Mutating a nanobody against an AraC-like DNA-binding protein

The nanobody covers a patch formed by helical stretches of the target and the loop between them, where charged and polar side chains surround a methionine, an isoleucine and an alanine. The target is an AraC-like DNA-binding protein from Erythrobacteraceae, possibly just one domain of it. All structures and binding effects here are predicted by computation, not measured at the bench.

Target: MPQNEIAPVHQTGSYRAWDIAGPDRIADLAWYCRVEHGRPEAHRLLPFCEPSLVIRRRFDRKGRTQDCRLLISPAMPDGGEYAPEPGEEQIAVRLAPELMEATLGLRAAEYSETDRDLPCRLQLAFNSAVSEAAKGEACNAMRALLRGVESAAASPDADRVTHATRMMRQSSGRIPVRNLAEASGVSSRHLRREFAARFGHSPRAMTRRLRLASAMLEAEQQDRPEWARVAVGHGFSDQAHMIRECRTIMGESPRELFRLRRPLAVSFNT

Starting nanobody: EVQLVESGGGVVQPGGSLRLSCVASRISFRLIFVAWYRQTPGNQRDWLATIFDGDITDYADSVKGRFTVSRDNAKNTVYLQMNSLRPEDTALYYCRDLLGSYWGQGTLVTVSS

Predicted complex (target, then binder):
Amino acid sequence: MPQNEIAPVHQTGSYRAWDIAGPDRIADLAWYCRVEHGRPEAHRLLPFCEPSLVIRRRFDRKGRTQDCRLLISPAMPDGGEYAPEPGEEQIAVRLAPELMEATLGLRAAEYSETDRDLPCRLQLAFNSAVSEAAKGEACNAMRALLRGVESAAASPDADRVTHATRMMRQSSGRIPVRNLAEASGVSSRHLRREFAARFGHSPRAMTRRLRLASAMLEAEQQDRPEWARVAVGHGFSDQAHMIRECRTIMGESPRELFRLRRPLAVSFNT
Amino acid sequence: EVQLVESGGGVVQPGGSLRLSCVASRISFRLIFVAWYRQTPGNQRDWLATIFDGDITDYADSVKGRFTVSRDNAKNTVYLQMNSLRPEDTALYYCRDLLGSYWGQGTLVTVSS
């Protein structure tokens, strides 16, 4: 976030998110939020099927750290409200679920319900990130978090399901599920079974959410989005198709979401 | 109906290099997500590399570091640059469009001393 000087892909209030996706990277999105005492905030998130690795710091009214923990937070496949408690700071990365097992020994499907502490065997690997966060050094903590995640980026086994998942993610859901299965040399039935077991979501559910989220993020880079062009560019047949998908998944139209997600934010701590 | 066309195959000595090209038979069909495969007689096609939009790439372990996939959007062409070729790289090489699931007819690469 701060050291890289890249522009956030989304910002509202104190919430900032950065696209950090890349080949073989285990993390696709980084985010930061600090909610001051007496100043509650709520943010509308786009849908995602990935768990997150979250450093949660709680601080008192004098800014002193009272608690600092490393958690695994579940996906929000229908999007929704993100509202850390007042006096809470979060420094986080969204994990690529297909690499999570290979690098961290964590199966994403097992972290679908509620925030959980990171297993003790892994906490030592992220001690410096938690330590920097506890000192209030958010920039250093994010850097250490990303460094720890990147050091585990080597994949020991890229099986056919992992290959299909990487293609799905790298195409932002634009490759049809049938074509992903065929390209990876597996049946659609096998792919569905493995996705449920490993990720807790069907391939179709994941593809639809990736497609919608990427379309909305592109639209948000425009002052007046060309909705029909955005829809077609992201694999929807037309604007009406994207509207129906957005209402089905998130309960709102793309235009309503655009309005709700428009920033009143200033540049974060430059 | 869309067909892909590979070219650039030939005979090369071990340690040599070749550059394969992949184009679509219809000018209007844009190559966005393209994968390369190879096939030896009596075997199934093996995945080698994929290129996505934004020139993001992915490689099979067997070719990582030796093969590079790239694209020229102005020419609507995808390339496979093959370096440090070995006799076991001898195969029929195919490109495949992942959006429509279209294949090419293949181009033969022979690596022999």

Numbering is sequential along each chain, not an antibody scheme. Initially, the binder's F33 in CDR1 lies against target S171, R174 and I175. CDR2 supplies F52 and the salt bridges of D53 and D58, while CDR3 meets target I175, N179 and E182. Each design is made from, and compared with, the best so far, called the template.

The first design, D58Y in CDR2, is far inferior by the score. The aspartate forms a salt bridge with target R166, which tyrosine cannot do. The variant has no reliable pose, so it is unclear whether the lost charge or the new side chain is responsible.

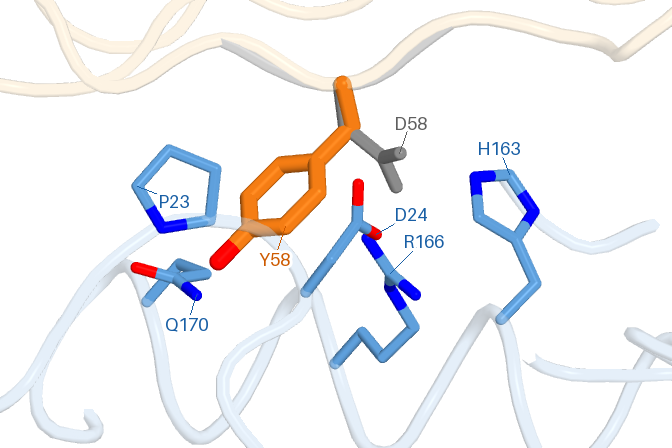
D58Y laid onto the earlier pose near target H163, R166 and Q170, with the old side chain gray, the new one orange and target residues blue. Throughout, dashed lines are the polar contacts of just the one model drawn; the text goes by what most predictions agree on, which may be fewer bonds.

F33V is strongly disfavored by the calculation. The phenyl ring rests on target S171, R174 and I175, and with valine the binder finds no dependable placement. A short, branched side chain probably cannot span that surface.

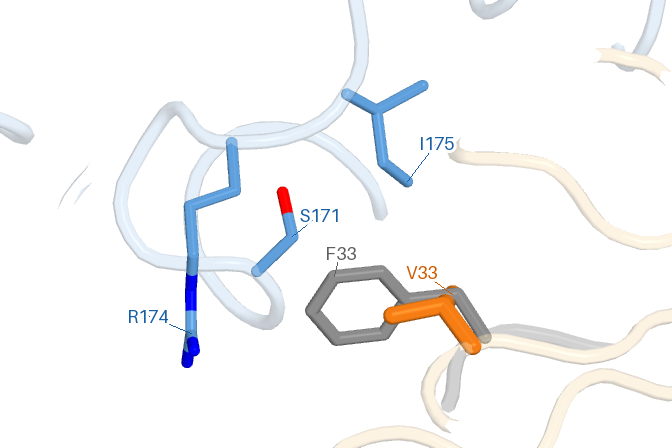
F33V beside target S171, R174 and I175.

With F52V, the design is much inferior by the score. Phenylalanine covers target M167, Q170 and S171, whereas valine reaches only M167. The binder's T50 picks up contact with M167, but apparently cannot make up for the ring.

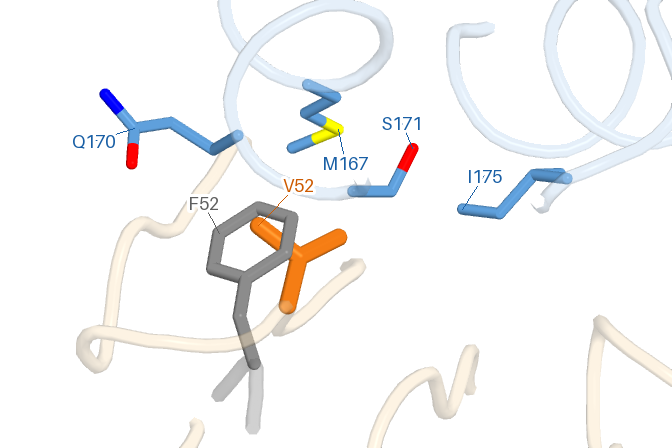
F52V with target M167, Q170, S171 and I175.

The calculation heavily disfavors F33L, and the pose is uncertain. Leucine is hydrophobic and longer than valine, so greasiness alone seems insufficient. The surface around target S171, R174 and I175 may need a broad, flat ring.

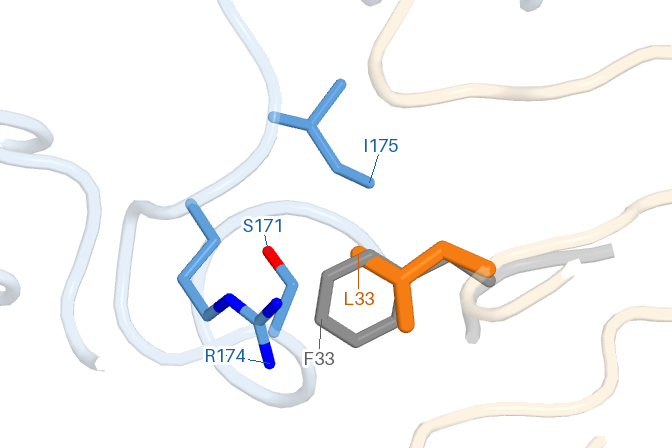
F33L next to target S171, R174 and I175.

D58G is superior by the score and becomes the template. The bridge to target R166 disappears, glycine only grazes H163, and the binder shifts. Its F33 leaves target R174 and gains M167 and Q170. Its W47 leaves H163 and takes over from Y37 in hydrogen bonding to the backbone of target A183. The salt bridge is thus dispensable, and removing it may let the whole face settle better.

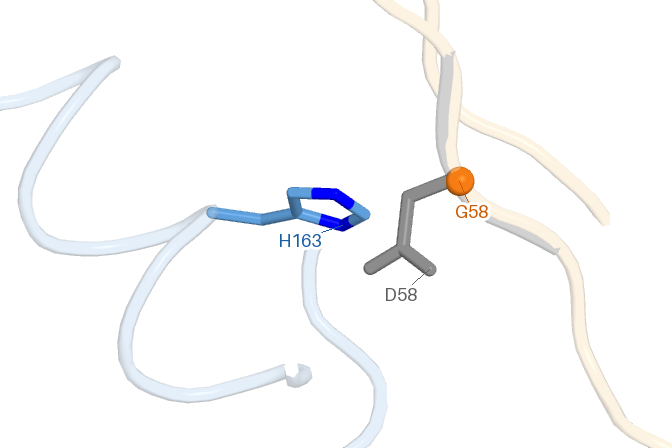
D58G near target H163, with the old binder laid onto the new pose.

V34I in CDR1 comes out far inferior by the score. Neither residue holds a steady target contact, yet the pose shifts, and binder F33, Y37 and W47 revert to the contacts they had before D58G. The effect looks indirect, perhaps passing through the support of neighboring F33.

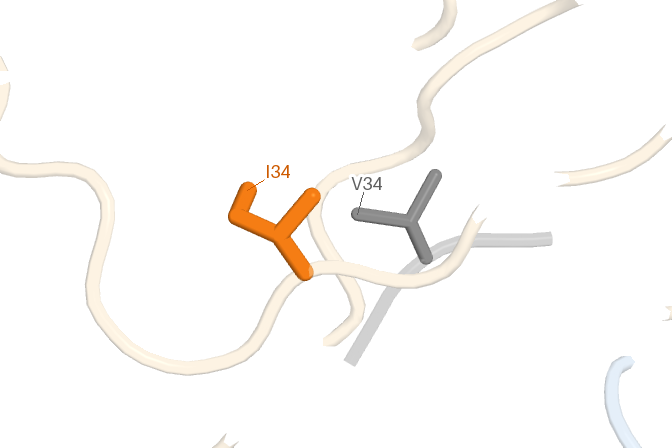
V34I, with no target residue close enough to draw.

F52Y leaves the score about level, so the template stays. In the present pose, F52 lies against target H163, R166 and M167. Tyrosine keeps these, adds Q170 and hydrogen bonds to H163. The hydroxyl fits, though any gain may be offset by the cost of taking it out of water.

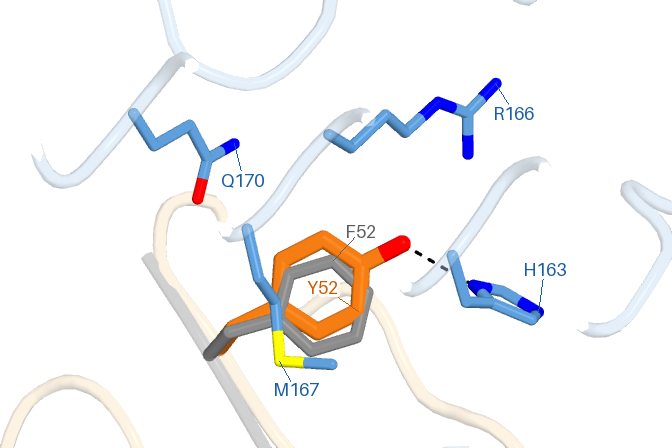
F52Y among target H163, R166, M167 and Q170.

G100Y in CDR3 is disfavored by the calculation. Neither residue touches the target consistently, but binder F33 loses target M167, and binder D53 loses its backbone hydrogen bond to Q170. Glycine may allow a loop shape that helps seat the rest.

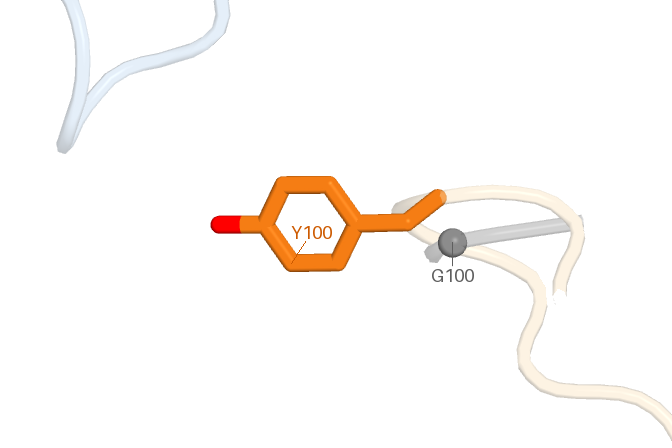
G100Y, with no target residue near enough to show.

L98Y, also in CDR3, is inferior by a wide margin and yields no trustworthy pose. Leucine nestles against target I175 and A183 while its backbone hydrogen bonds to N179. A longer, rigid ring with a polar tip probably overfills this nonpolar spot.

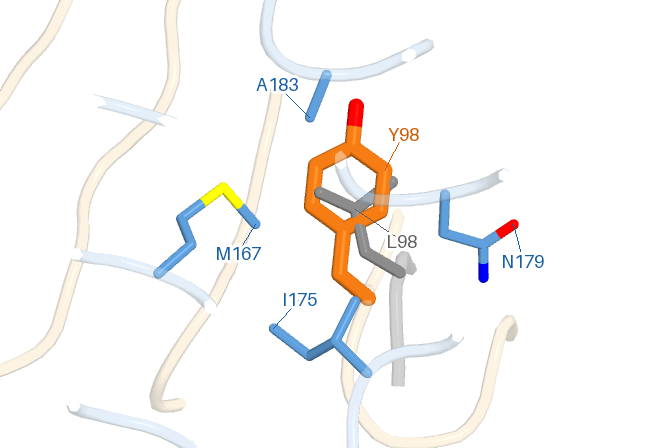
L98Y with target M167, I175, N179 and A183.

For F52L, the calculation is strongly unfavorable. The ring's contacts with target H163, R166 and M167 give way to an unresolved placement. Together with the valine and tyrosine results, this suggests that the position prefers an aromatic residue.

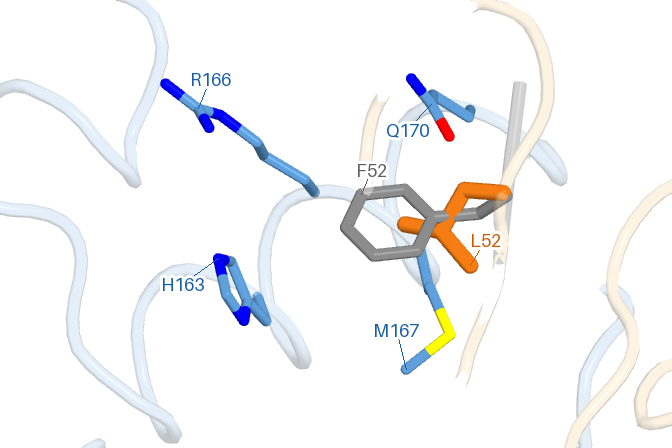
F52L laid onto the earlier pose by target H163, R166, M167 and Q170.

Combining F33L, G58S and L99S gives a design far inferior by the score, with no reliable pose. It removes the ring covering target M167, Q170, S171 and I175, adds a small polar group near H163, and takes a hydrophobic side chain off R174 and I175. F33L is harmful alone in the starting design and could suffice here, so the serines cannot be judged.

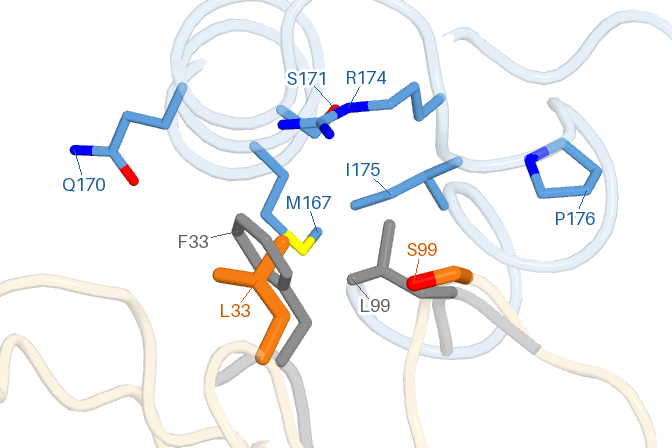
F33L and L99S with target M167, Q170, S171, R174, I175 and P176.

The calculation favors L99I, which joins D58G in the template. Leucine contacts target R174 and I175, while isoleucine keeps only R174, and binder F52 gains target Q170. These contacts do not clearly explain the improvement, though branching nearer the backbone might steady CDR3.

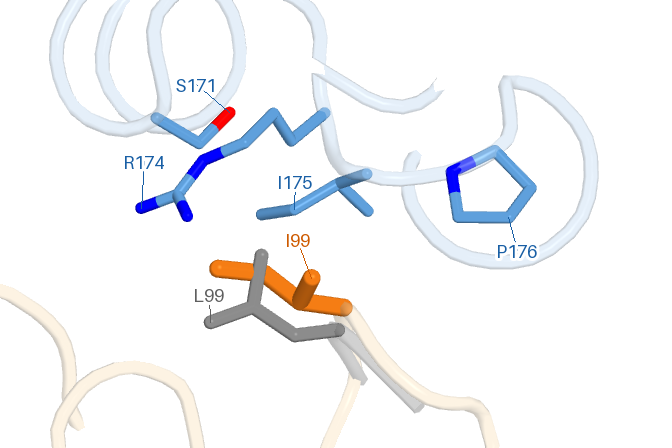
L99I near target S171, R174, I175 and P176.

G58F is neither favored nor disfavored, and is not kept. Where glycine just brushes target H163, phenylalanine lies against H163, M167, A183 and S184. There is evidently room for a ring in this pose, but filling it brings no predicted gain by itself.

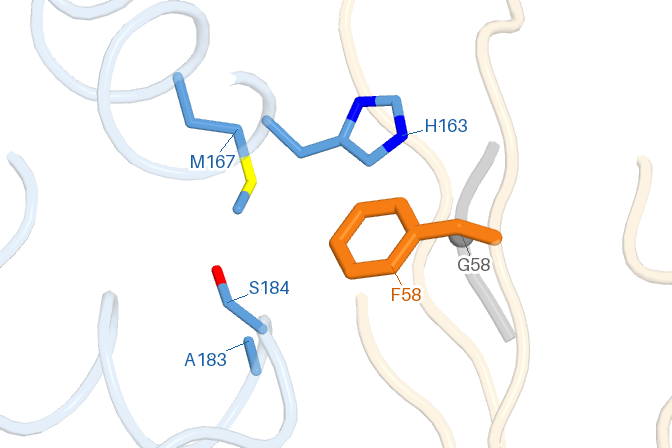
G58F against target H163, M167, A183 and S184.

Together, F52L, D53P and G58D are inferior by the score. Leucine keeps target R166 and M167 but drops H163 and Q170, and proline loses the backbone hydrogen bond to Q170. D58 forms a salt bridge with target R160, which binder W47 and Y59 also engage, while binder F33 and T50 lose M167. The new polar contacts seem not to repay the thinner central packing, although no single mutation can be blamed.

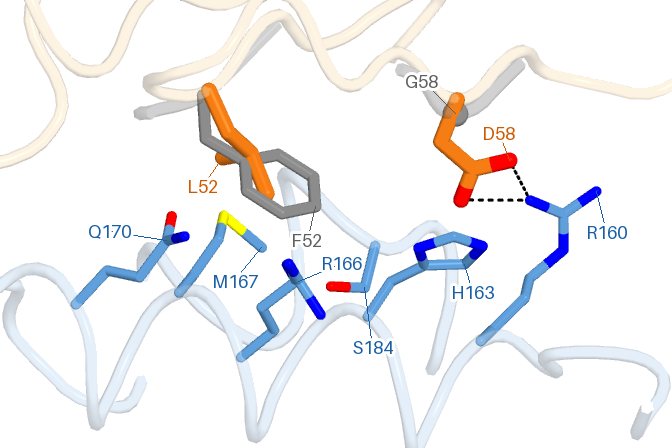
F52L and G58D with target R160, H163, R166, M167, Q170 and S184.

The set F52L, G100Y and S101D is heavily disfavored. Leucine here keeps all the ring's partners, Y100 makes no steady contact, and D101 merely skims target R178 and N179, where serine hydrogen bonds to N179. Binder F33 loses target M167, and binder D53 stops packing against Q170. F52L and G100Y each hurt alone, so the role of S101D is unknown.

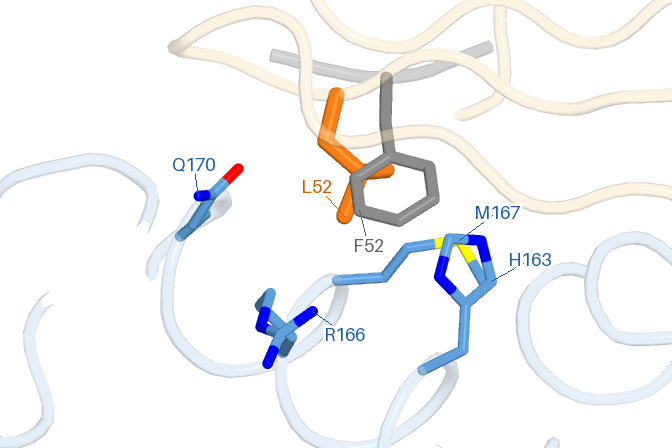
F52L beside target H163, R166, M167 and Q170.

T57I in CDR2 is much inferior by the score. Both residues hardly reach target H163, but binder F52 loses H163 and binder D53 lets go of Q170. Threonine may help hold CDR2 in shape.

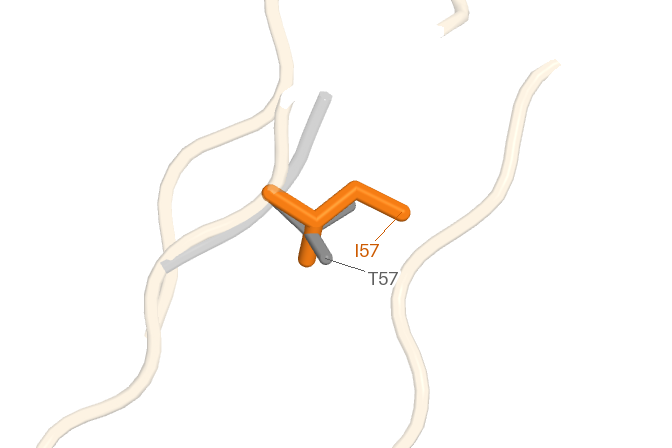
T57I, with no target residue close enough to appear.

V34I, F52Y and G58F together are favored by the calculation and become the template. I34 still makes no steady contact. Y52 hydrogen bonds to target H163, and F58 covers H163, M167, A183 and S184. Binder W47 now packs against target R160, and the backbone of binder Y59 hydrogen bonds to it. Singly, on earlier templates, V34I is very harmful and the other two are neutral, so the benefit appears to depend on context and cannot be assigned to one mutation.

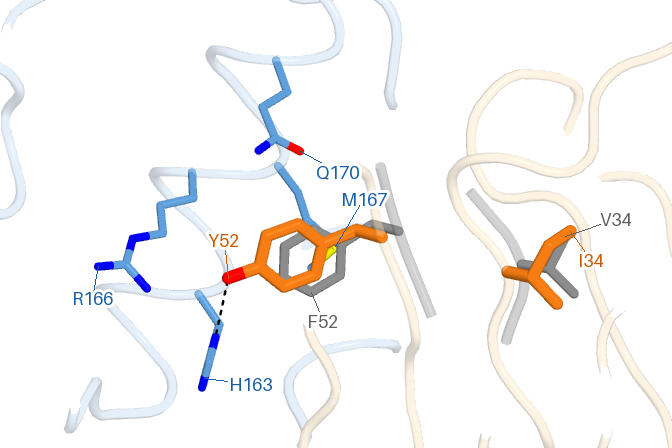
F52Y and V34I, with target H163, R166, M167 and Q170.

That design is the best overall. It carries V34I, F52Y, D58F and L99I relative to the start, is far superior to it by the score, and has a confidently predicted interface.

Final nanobody: EVQLVESGGGVVQPGGSLRLSCVASRISFRLIFIAWYRQTPGNQRDWLATIYDGDITFYADSVKGRFTVSRDNAKNTVYLQMNSLRPEDTALYYCRDLIGSYWGQGTLVTVSS

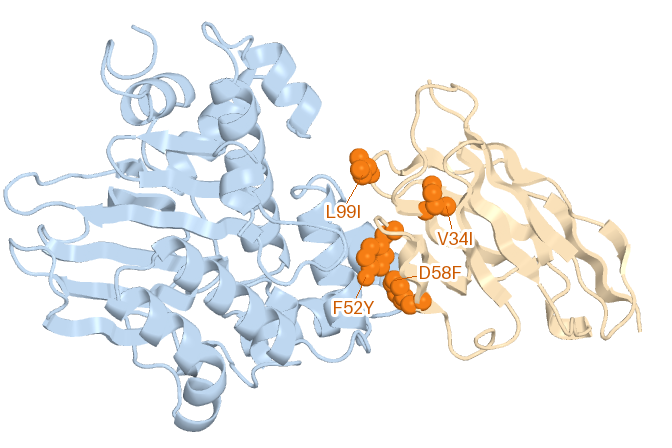
The final complex, target pale blue and binder pale orange, with side chains that differ from the start as orange spheres.

For this target, the predictions favor aromatic coverage around its M167. That means phenylalanine at binder position 33, reaching to target I175, and phenylalanine or tyrosine at 52, along H163 to Q170. Position 58 does well with glycine, or with phenylalanine reaching A183 and S184, and needs no salt bridge. In CDR3, they favor leucine at 98 against target I175 and A183, and isoleucine at 99 beside R174.

Polar contacts complete the modelled interface, though most are not tested individually. Binder W47 and T50 hydrogen bond to the backbone of target A183, and D53 to Q170. Binder Y59 and D61 engage target R160, R96 pairs with E182, and R96, L98 and S101 hydrogen bond to N179.

The predictions argue against aliphatic replacements at 33 or 52, tyrosine at 98 or 100, isoleucine at 57, and tyrosine at 58 in the starting design. Isoleucine at 34 is favored only alongside Y52 and F58, so even positions that do not touch the target need to be judged with their neighbors.